# Mutations in a nanobody against Oenococcus acylphosphatase

The starting design is a 119-residue nanobody (VHH), modelled against the strands and neighbouring loops of its target, an acylphosphatase from Oenococcus. All structures and binding effects described here are computed rather than measured.

Target sequence: MNFIKKFKNKHVFNQESKDELPKFKNNDLVRYRIVFSGIVQHVGFRFEAEQMAVKLQLTGWVKNLANGTVEMEIQGSDKKIDSLLQYMNSLKWIEIDRMSKDPLLVLHGEKNFDVRQ

Starting binder: QLQLVESGGGLVQPGGSLRLSCEASGFTFDDDVFYWYRQAPGKQRELVAFITSGGRPQYADSVKGRFTISRDNAKNTVYLQMNSLRPEDTAIYYCAKTRHVDFLTIFFWGKGTPVTVSS

A model of the two together, with the target as the first chain:
Amino acid sequence: MNFIKKFKNKHVFNQESKDELPKFKNNDLVRYRIVFSGIVQHVGFRFEAEQMAVKLQLTGWVKNLANGTVEMEIQGSDKKIDSLLQYMNSLKWIEIDRMSKDPLLVLHGEKNFDVRQ
Amino acid sequence: QLQLVESGGGLVQPGGSLRLSCEASGFTFDDDVFYWYRQAPGKQRELVAFITSGGRPQYADSVKGRFTISRDNAKNTVYLQMNSLRPEDTAIYYCAKTRHVDFLTIFFWGKGTPVTVSS
């Protein structure tokens, strides 16, 4: 099964709760913490994420973790965040095997998307 | 069996304090986020606070400076210290946690612990 199909079909936030996960919206903004596992370090992940985030006017940051994963906080419209994730999943040299996505509170006044060390 | 069990709720006077606990069992400890939510009668469930596995807390504006969230990863337990309680803090308090299966996020709720702030 190709990753793009799995990613699109499994990219849902709250499927087993009696109540849907409350959205932490503020003026159509949402924020997530996302951890990517797989072949995600030393393959241009952070560079590609930054370029796409700037293009989509998303804010936040991305960094490598010592355990070989990539951590991202990302803020913007849900639709634009999904577009970034689909783009990252489309890249030939990156292989995302697992993705954790957790809702966070919106940070007011955040204007940039930074690559962190 | 996956479970979240809250405790520590009760009746308290305005200005008082309570400490809520949430013990997670059956979960493999992972890079996760624990949440506290609350639901007052007739209102929607609202976020109170959350804490990441790295111990970074965040708070709803309504509780900043009065509530403190913390976690003990060795005990798989998250706490909510509630100080300077007000009648508007009256609610059922729920612990919550996400579980991730491949690319699917599943949200688990505890049963809740009631908190009443009243003279």
């Amino acid at each position: 099964m190709n990753f793009i199909k799995k990613f699109k079909n499994k990219h849902v936030f709250n499927q087993e709760s009696k109540d849907e996960l409350p959205k932490f919206k503020n003026n159509d903004l949402v924020r997530y913490r996302i951890v990517f596992s797989g072949i995600v370090q030393h393959v241009g992940f952070r560079f590609e994420a930054e370029q796409m985030a700037v293009k989509l006017q998303l804010t936040g940051w991305v960094k490598n973790l010592a355990n070989g994963t990539v951590e991202m906080e990302i803020q913007g419209s849900d639709k634009k965040i999904d577009s970034l994730l689909q783009y990252m999943n489309s890249l030939k040299w990156i292989e995302i095997d697992r993705m954790s996505k957790d809702p966070l509170l919106v940070l007011h006044g955040e204007k940039n998307f930074d690559v962190r060390q | 069996q996956l479970q979240l069990v809250e405790s520590g709720g009760g009746l308290v006077q305005p200005g008082g304090s309570l400490r809520l606990s949430c013990e997670a069992s059956g979960f493999t400890f992972d890079d996760d986020v624990f949440y506290w939510y609350r639901q007052a009668p007739g209102k929607q469930r609202e976020l109170v606070a959350f804490i990441t596995s790295g111990g970074r807390p965040q708070y709803a504006d309504s509780v900043k400076g009065r509530f403190t969230i913390s976690r003990d990863n060795a005990k798989n337990t998250v706490y909510l210290q509630m100080n300077s309680l007000r009648p508007e803090d009256t609610a059922i308090y729920y612990c919550a946690k996400t579980r991730h299966v491949d690319f699917l996020t599943i949200f688990f709720w505890g049963k809740g612990t009631p908190v009443t702030v009243s003279s």

Numbering is sequential along each chain and follows no antibody scheme. The binder's CDR3 lies along target residues 96 to 102 and also reaches the target's N-terminal region. Binder Val33, Thr98 and His100 gather around target Asp102, while binder Tyr35, Tyr37, Leu47, Phe50 and Gln58 cover a hydrophobic patch formed by target Phe24, Pro103, Leu104 and Leu105. Salt bridges join binder Asp30, Asp31 and Arg56 to target Arg98, Arg33 and Glu73, respectively.

## Y35V/S53T/T98Y

What happens when Y35V/S53T/T98Y alters all three CDRs?

Result: Predicted affinity falls, and the starting design remains the current lead. There, binder Tyr35 hydrogen-bonds to the backbone of target Pro103, binder Thr98 bonds to target Asp102, and binder Ser53 grazes target Arg33. Valine cannot make the tyrosine's bond, but the candidate cannot be placed reliably, so the cause is uncertain.

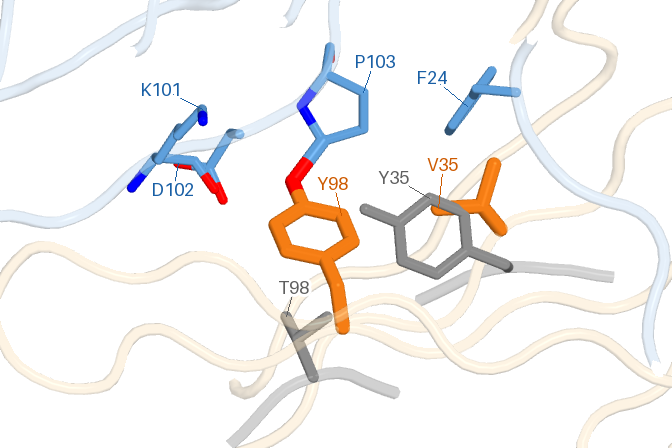
T98Y and Y35V near target Phe24, Asp102 and Pro103, with old side chains gray, new ones orange and target residues blue. Only one of the repeated predictions is pictured each time, with dashes for its possible hydrogen bonds; a bond that most other predictions lack is treated as absent in the text.

## F103W

How does a larger aromatic side chain in CDR3, F103W, fare?

Result: The candidate is predicted to bind more weakly and is set aside. Binder Phe103 nestles among target Phe7, Lys10 and residues 96 to 99. Tryptophan may be too bulky there, though no dependable model of the complex confirms this.

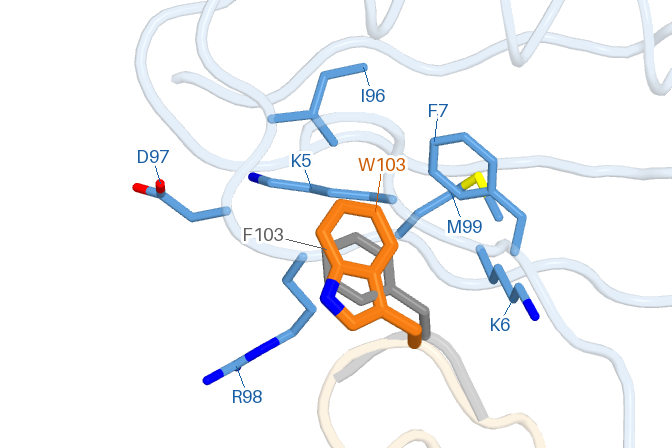
F103W beside target Phe7, Ile96, Asp97, Arg98 and Met99.

## V33T

What does a hydroxyl in CDR1, introduced by V33T, do?

Result: Predicted affinity rises, and this candidate becomes the current lead. Valine simply rests against target Asp102. Threonine, similar in size, keeps that contact and adds side-chain and backbone hydrogen bonding, which plausibly suits a carboxylate better. The binder also shifts, bringing its Thr52 against target Arg33 and its CDR3 against target Lys8 and Lys10.

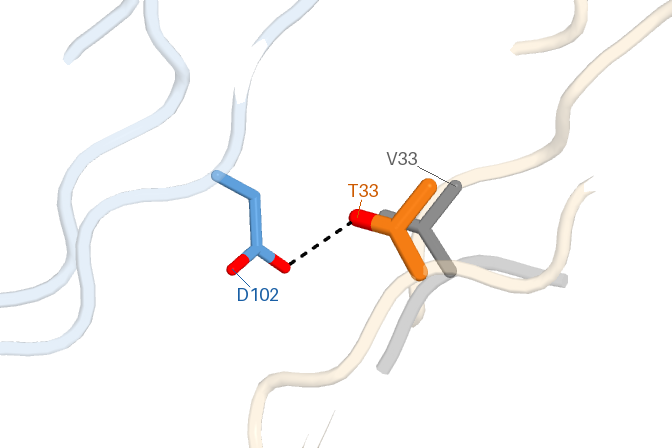
V33T next to target Asp102.

## F50I/T52L/R56S

What follows when F50I/T52L/R56S reshapes CDR2?

Result: This candidate is predicted to bind more tightly, and all three mutations carry forward. Binder Ile50 touches target Leu104 and Leu105 as phenylalanine did, binder Leu52 only brushes target Arg33 and Leu104, and binder Ser56 gives up the salt bridge to target Glu73.

In the adjusted pose, binder Gln58 gains a hydrogen bond to the backbone of target Leu105, although binder Thr33 loses its side-chain bond to target Asp102. The benefit may come from the overall fit, and no single mutation can be credited.

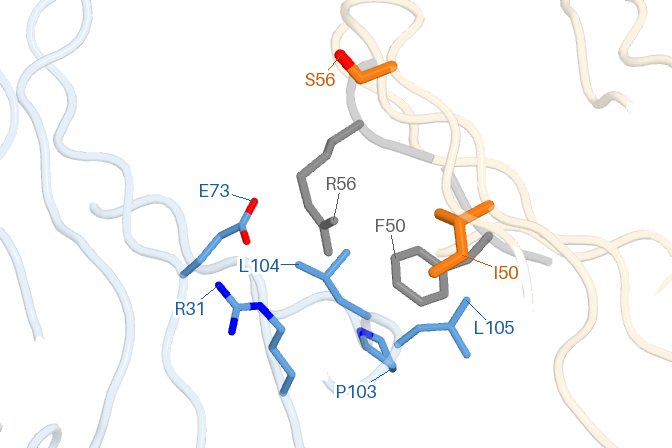
F50I and R56S with target Arg31, Glu73, Leu104 and Leu105.

## I50F/D102G/F107Y

How does I50F/D102G/F107Y, which restores a ring in CDR2 and alters CDR3, compare?

Result: Predicted affinity falls sharply, so the current lead stays. All three positions keep their contacts, but binder Gln58 loses its bond to target Leu105. Glycine might also loosen CDR3, yet the contacts do not explain so large a drop.

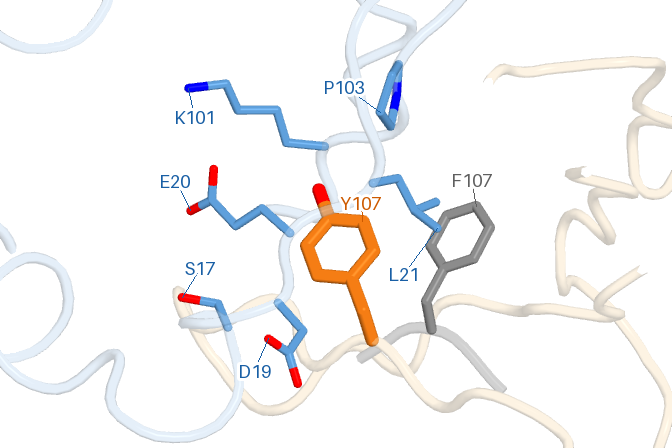
F107Y among target Asp19, Glu20, Leu21 and Pro103.

## S56R/T105G

What if S56R/T105G returns arginine to CDR2 and removes a CDR3 side chain?

Result: Tighter binding is predicted, making this the current lead. Binder Arg56 restores the salt bridge to target Glu73, where serine had no lasting contact. Binder Gly105 loses threonine's hydrogen bond to the backbone of target Lys101 and merely skims target Leu21.

As the binder resettles, its Thr33 regains the bond to target Asp102 and its Ile50 trades target Leu105 for Phe24, while a backbone bond to target Met99 disappears. The recovered polar contacts may outweigh the losses, but the mutations' effects cannot be separated.

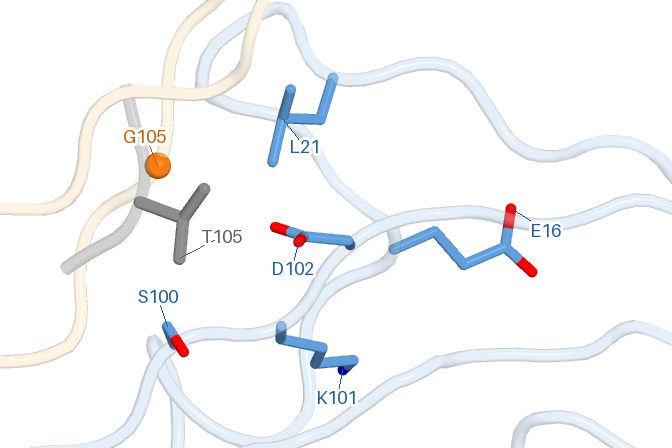
T105G near target Leu21, Ser100, Lys101 and Asp102.

## H100Y

What is the effect of exchanging one polar ring for another in CDR3 with H100Y?

Result: Predicted affinity is essentially unchanged, and histidine is retained. Like histidine, tyrosine lies against target Ser100 and Lys101 and hydrogen-bonds to target Asp102. An added bond to the backbone of target Lys101 and new CDR3 contacts elsewhere bring no clear advantage.

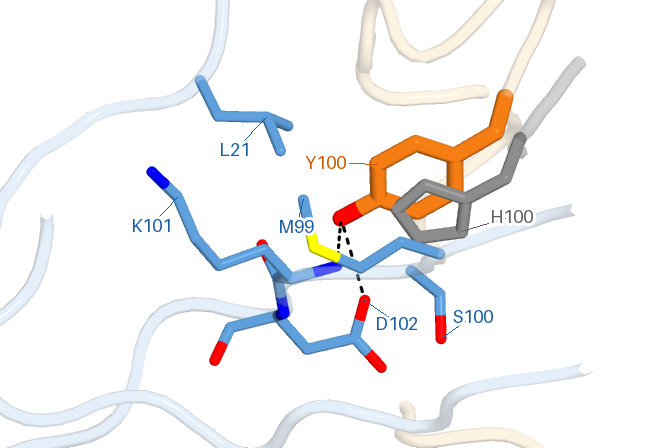
H100Y alongside target Ser100, Lys101 and Asp102.

## R56K/L104Y/F107V

How does the binder respond to R56K/L104Y/F107V in CDR2 and CDR3?

Result: It is predicted to bind more weakly, and the mutations are dropped. Binder Lys56 preserves the salt bridge to target Glu73, and binder Tyr104 finds no stable partner. Binder Val107 reaches target Leu21 but not Pro22, both of which phenylalanine covered. The pose moves and binder Thr33 and Thr98 lose their bonds to target Asp102, a possible source of the decline.

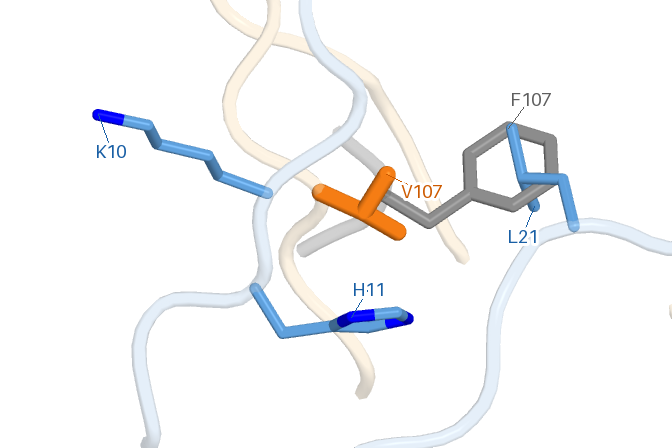
F107V with target Lys10, His11 and Leu21, the old binder overlaid on the new pose.

## T33N/I106R

What comes of T33N/I106R, with an amide in CDR1 and a positive charge in CDR3?

Result: Much weaker binding is predicted, leaving the current lead in place. Binder Asn33 still hydrogen-bonds to target Asp102 but lacks threonine's close packing. Binder Arg106 meets target Glu20, whereas isoleucine hardly engaged that loop. The binder shifts, and its Ile50, Leu52 and Thr98 lose nonpolar contacts, which may cost more than the new contacts return.

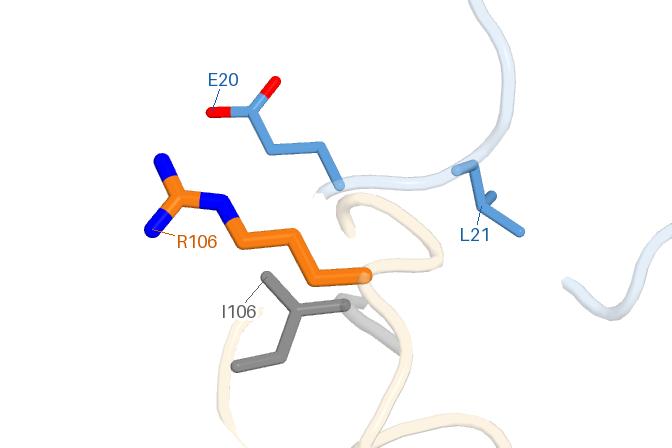
I106R near target Glu20 and Leu21, the old binder overlaid on the new pose.

## H100L

How does an aliphatic side chain, H100L, behave in CDR3?

Result: Predicted affinity falls steeply, and histidine stays. Leucine settles against target Arg98, Met99 and Ser100, leaving target Lys101 and offering no hydrogen bond to target Asp102. Since tyrosine alone keeps that bond and is tolerated, a donor at this position appears important.

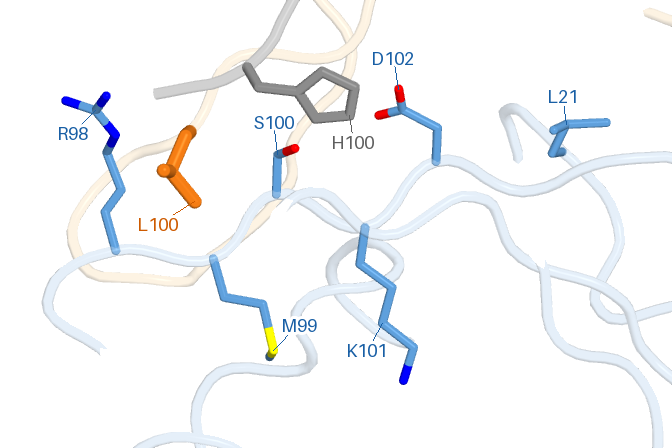
H100L along target residues Arg98 to Asp102.

## Y35F/L104F

What changes when Y35F/L104F puts phenylalanine into CDR1 and CDR3?

Result: The candidate is predicted to bind more weakly and is not kept. Binder Phe35 contacts target Phe24 and Pro103 but has no hydroxyl for the proline's backbone. Binder Phe104 sits more fully against target Val12 than leucine did. The missing hydrogen bond is a reasonable suspect, though neither mutation is tested alone.

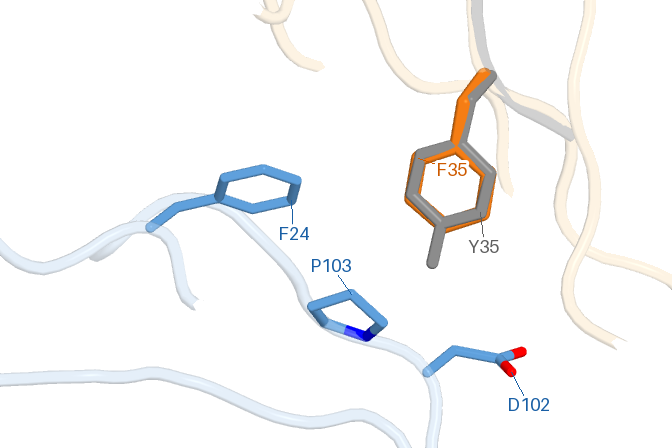
Y35F beside target Phe24, Asp102 and Pro103.

## T98E

What does a negative charge near the base of CDR3, T98E, do?

Result: A large fall in predicted affinity rules this mutation out. Binder Thr98 touches target Leu21 and hydrogen-bonds to target Asp102. Glutamate instead puts its carboxylate close to that aspartate. Repulsion probably drives the accompanying shift, which separates binder Ile50 from target Phe24 and binder His100 from target Lys101.

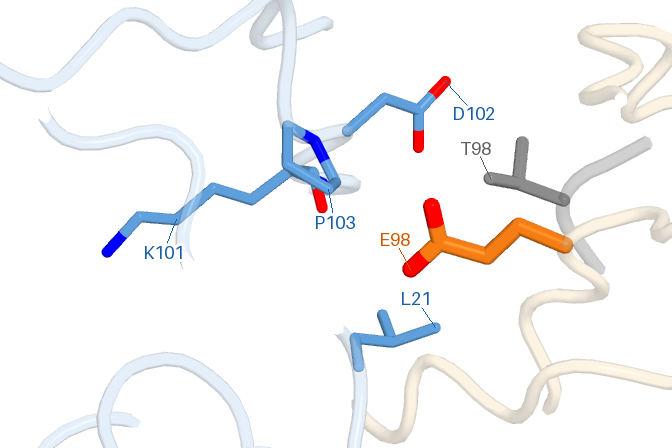
T98E near target Leu21, Lys101, Asp102 and Pro103.

## I50M/D102L

Where does I50M/D102L, in CDR2 and CDR3, leave the design?

Result: Predicted affinity falls, so the current lead holds. Binder Met50 keeps isoleucine's contacts with target Phe24 and Leu104 and extends to Leu105. Binder Leu102 makes a backbone hydrogen bond with target Met99, where aspartate had no consistent partner. These added contacts leave the decline unexplained.

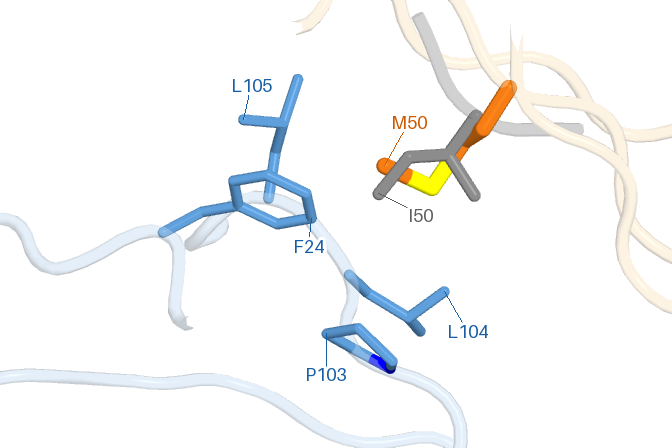
I50M facing target Phe24, Pro103, Leu104 and Leu105.

## T98Y/H100Y

How do two tyrosines in CDR3, T98Y/H100Y, perform together?

Result: The pair is predicted to bind far more weakly and is discarded. Binder Tyr98 lies against target Lys101 and Pro103, and binder Tyr100 against target Phe13, Met99 and Lys101. In the altered pose, neither retains the hydrogen bond to target Asp102. H100Y alone is neutral, which points to the bulk of Tyr98, by itself or in combination.

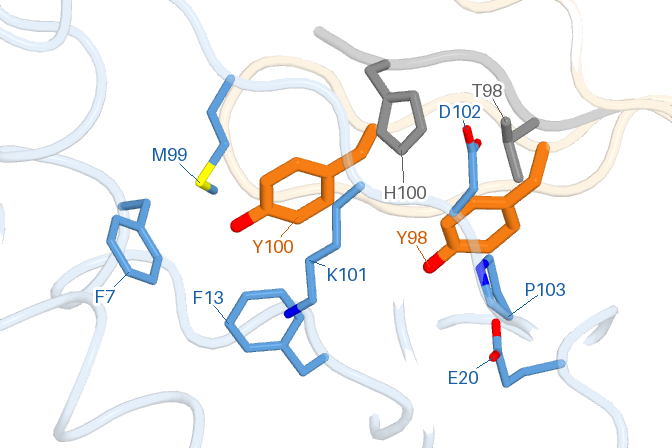
H100Y and T98Y with target Met99, Lys101, Asp102 and Pro103, the old binder overlaid on the new pose.

## T33P/Y35W/L52V

What is the outcome of T33P/Y35W/L52V across CDR1 and CDR2?

Result: Predicted affinity falls substantially, and none of the three is adopted. Binder Pro33 cannot donate a hydrogen bond and leaves target Asp102 for target Arg33. Binder Trp35 still covers target Pro103 but loses the backbone bond, and the shorter binder Val52 keeps only target Leu104. The lost CDR1 hydrogen bonds probably contribute.

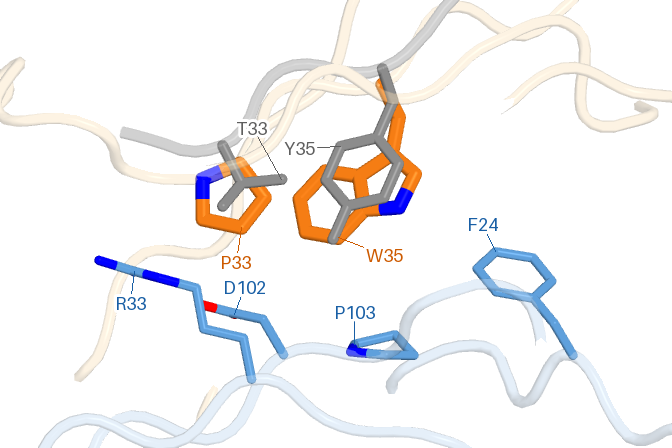
Y35W and T33P among target Phe24, Arg33, Asp102 and Pro103.

## T33R/F107G

What happens when T33R/F107G lengthens one side chain and removes another?

Result: The candidate is predicted to bind much more weakly, and the current lead stands. Arginine may not fit where binder Thr33 meets target Asp102, despite its complementary charge, and glycine cannot replace the ring of binder Phe107 against target Leu21 and Pro22. Both ideas are tentative because no trustworthy pose emerges.

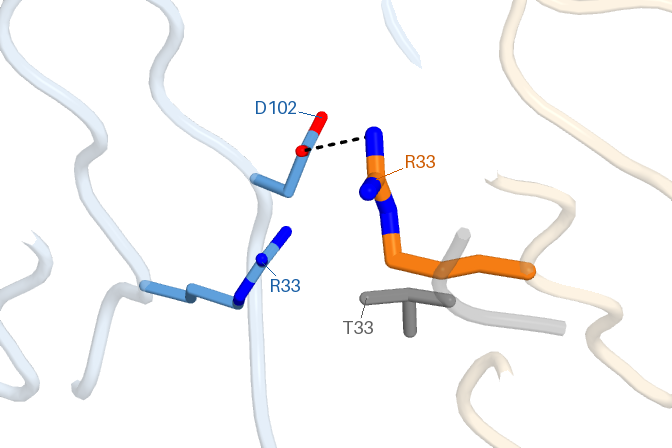
T33R near target Arg33 and Asp102.

## L52Y/H100Y

How does L52Y/H100Y, with tyrosines in CDR2 and CDR3, compare?

Result: Far weaker binding is predicted, so neither mutation is retained. In the current lead, binder Leu52 fits against target Arg33 and Leu104. Because H100Y is tolerated alone, crowding by Tyr52 or an effect of the combination is plausible, but the candidate's placement is too uncertain to tell.

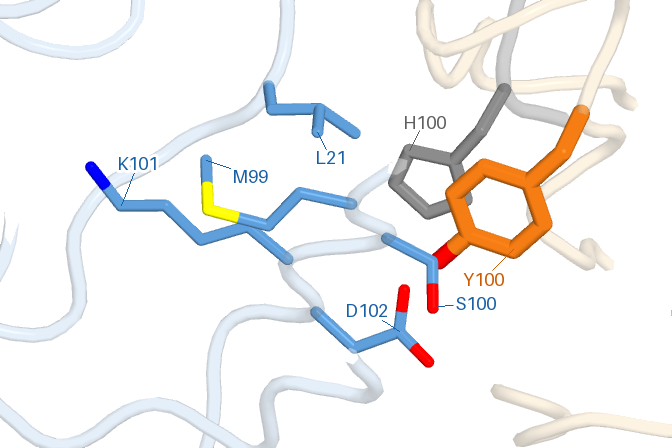
H100Y with target Ser100, Lys101 and Asp102, the candidate overlaid on the earlier design's pose.

## D31H/I50F

What does D31H/I50F do by placing rings in CDR1 and CDR2?

Result: Predicted affinity falls markedly, and the candidate is passed over. Binder His31 loses aspartate's backbone hydrogen bond with target Arg33, while binder Phe50 exchanges target Phe24 for Leu105. The binder moves, and its Gln58 lets go of target Leu105. The earlier I50F candidate also loses the Gln58 bond, suggesting that the ring disturbs this patch, although both carry other mutations.

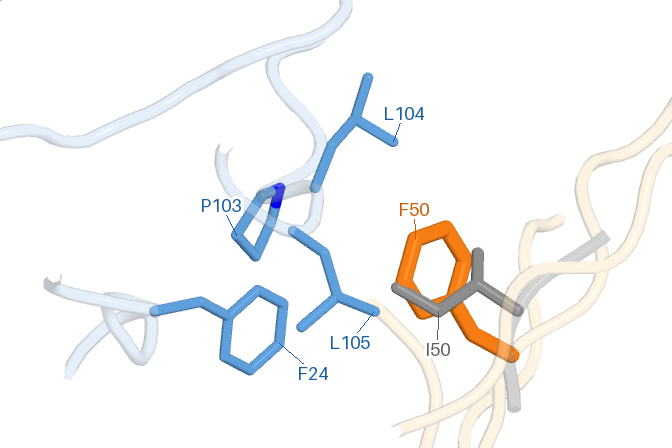
I50F beside target Phe24, Pro103, Leu104 and Leu105.

## T33E/H100Y/G105M

What follows from enlarging three side chains with T33E/H100Y/G105M?

Result: This candidate is predicted to bind far more weakly and is not carried forward. Binder Glu33 forms a salt bridge with target Arg33 but sits near the like charge of target Asp102. Binder Tyr100 lacks histidine's bond to that aspartate, and binder Met105 reaches target Lys101. Repulsion may explain the changed pose, which also sacrifices contacts with target Phe24 and Glu73.

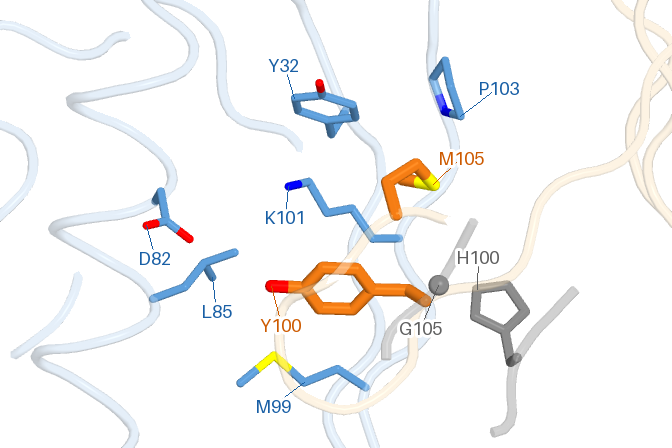
H100Y and G105M with target Met99, Lys101 and Pro103, the old binder overlaid on the new pose.

## V33T/F50I/T52L/T105G

The best design overall carries V33T/F50I/T52L/T105G, with binder Arg56 back as it began. It is predicted to bind far more tightly than the starting design, and its interface is modelled with confidence.

Final binder: QLQLVESGGGLVQPGGSLRLSCEASGFTFDDDTFYWYRQAPGKQRELVAIILSGGRPQYADSVKGRFTISRDNAKNTVYLQMNSLRPEDTAIYYCAKTRHVDFLGIFFWGKGTPVTVSS

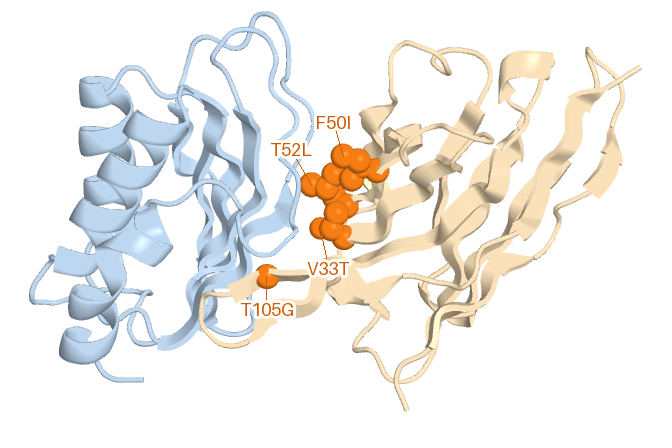
The whole final complex, with the target pale blue, the binder pale orange and side chains that differ from the start as orange spheres.

## What does this target want from a binder?

The predictions chiefly favor neutral hydrogen-bond donors around target Asp102: compact threonines at binder positions 33 and 98, and histidine at 100, where tyrosine does about as well if nothing else changes.

Over the hydrophobic patch of target Phe24 and residues 103 to 105, they favor binder Leu47, Ile50 and Leu52, with binder Tyr35 and Gln58 bonding to the target backbone. Binder Phe103 covers target residues 97 to 99, binder Phe107 covers target Leu21 and Pro22, and binder Arg56 pairs with target Glu73, in a design with glycine at 105. Most of these preferences rest on grouped mutations or retained contacts and are less certain.

The clearest things to avoid in the binder are an acid facing target Asp102, a side chain with no donor at 100, and tryptophan at 103. Larger rings at 50, 52 and 98 also look unfavorable. Extra contacts alone do not reliably raise predicted affinity, especially when the hydrogen bonds around target Asp102 are lost in exchange.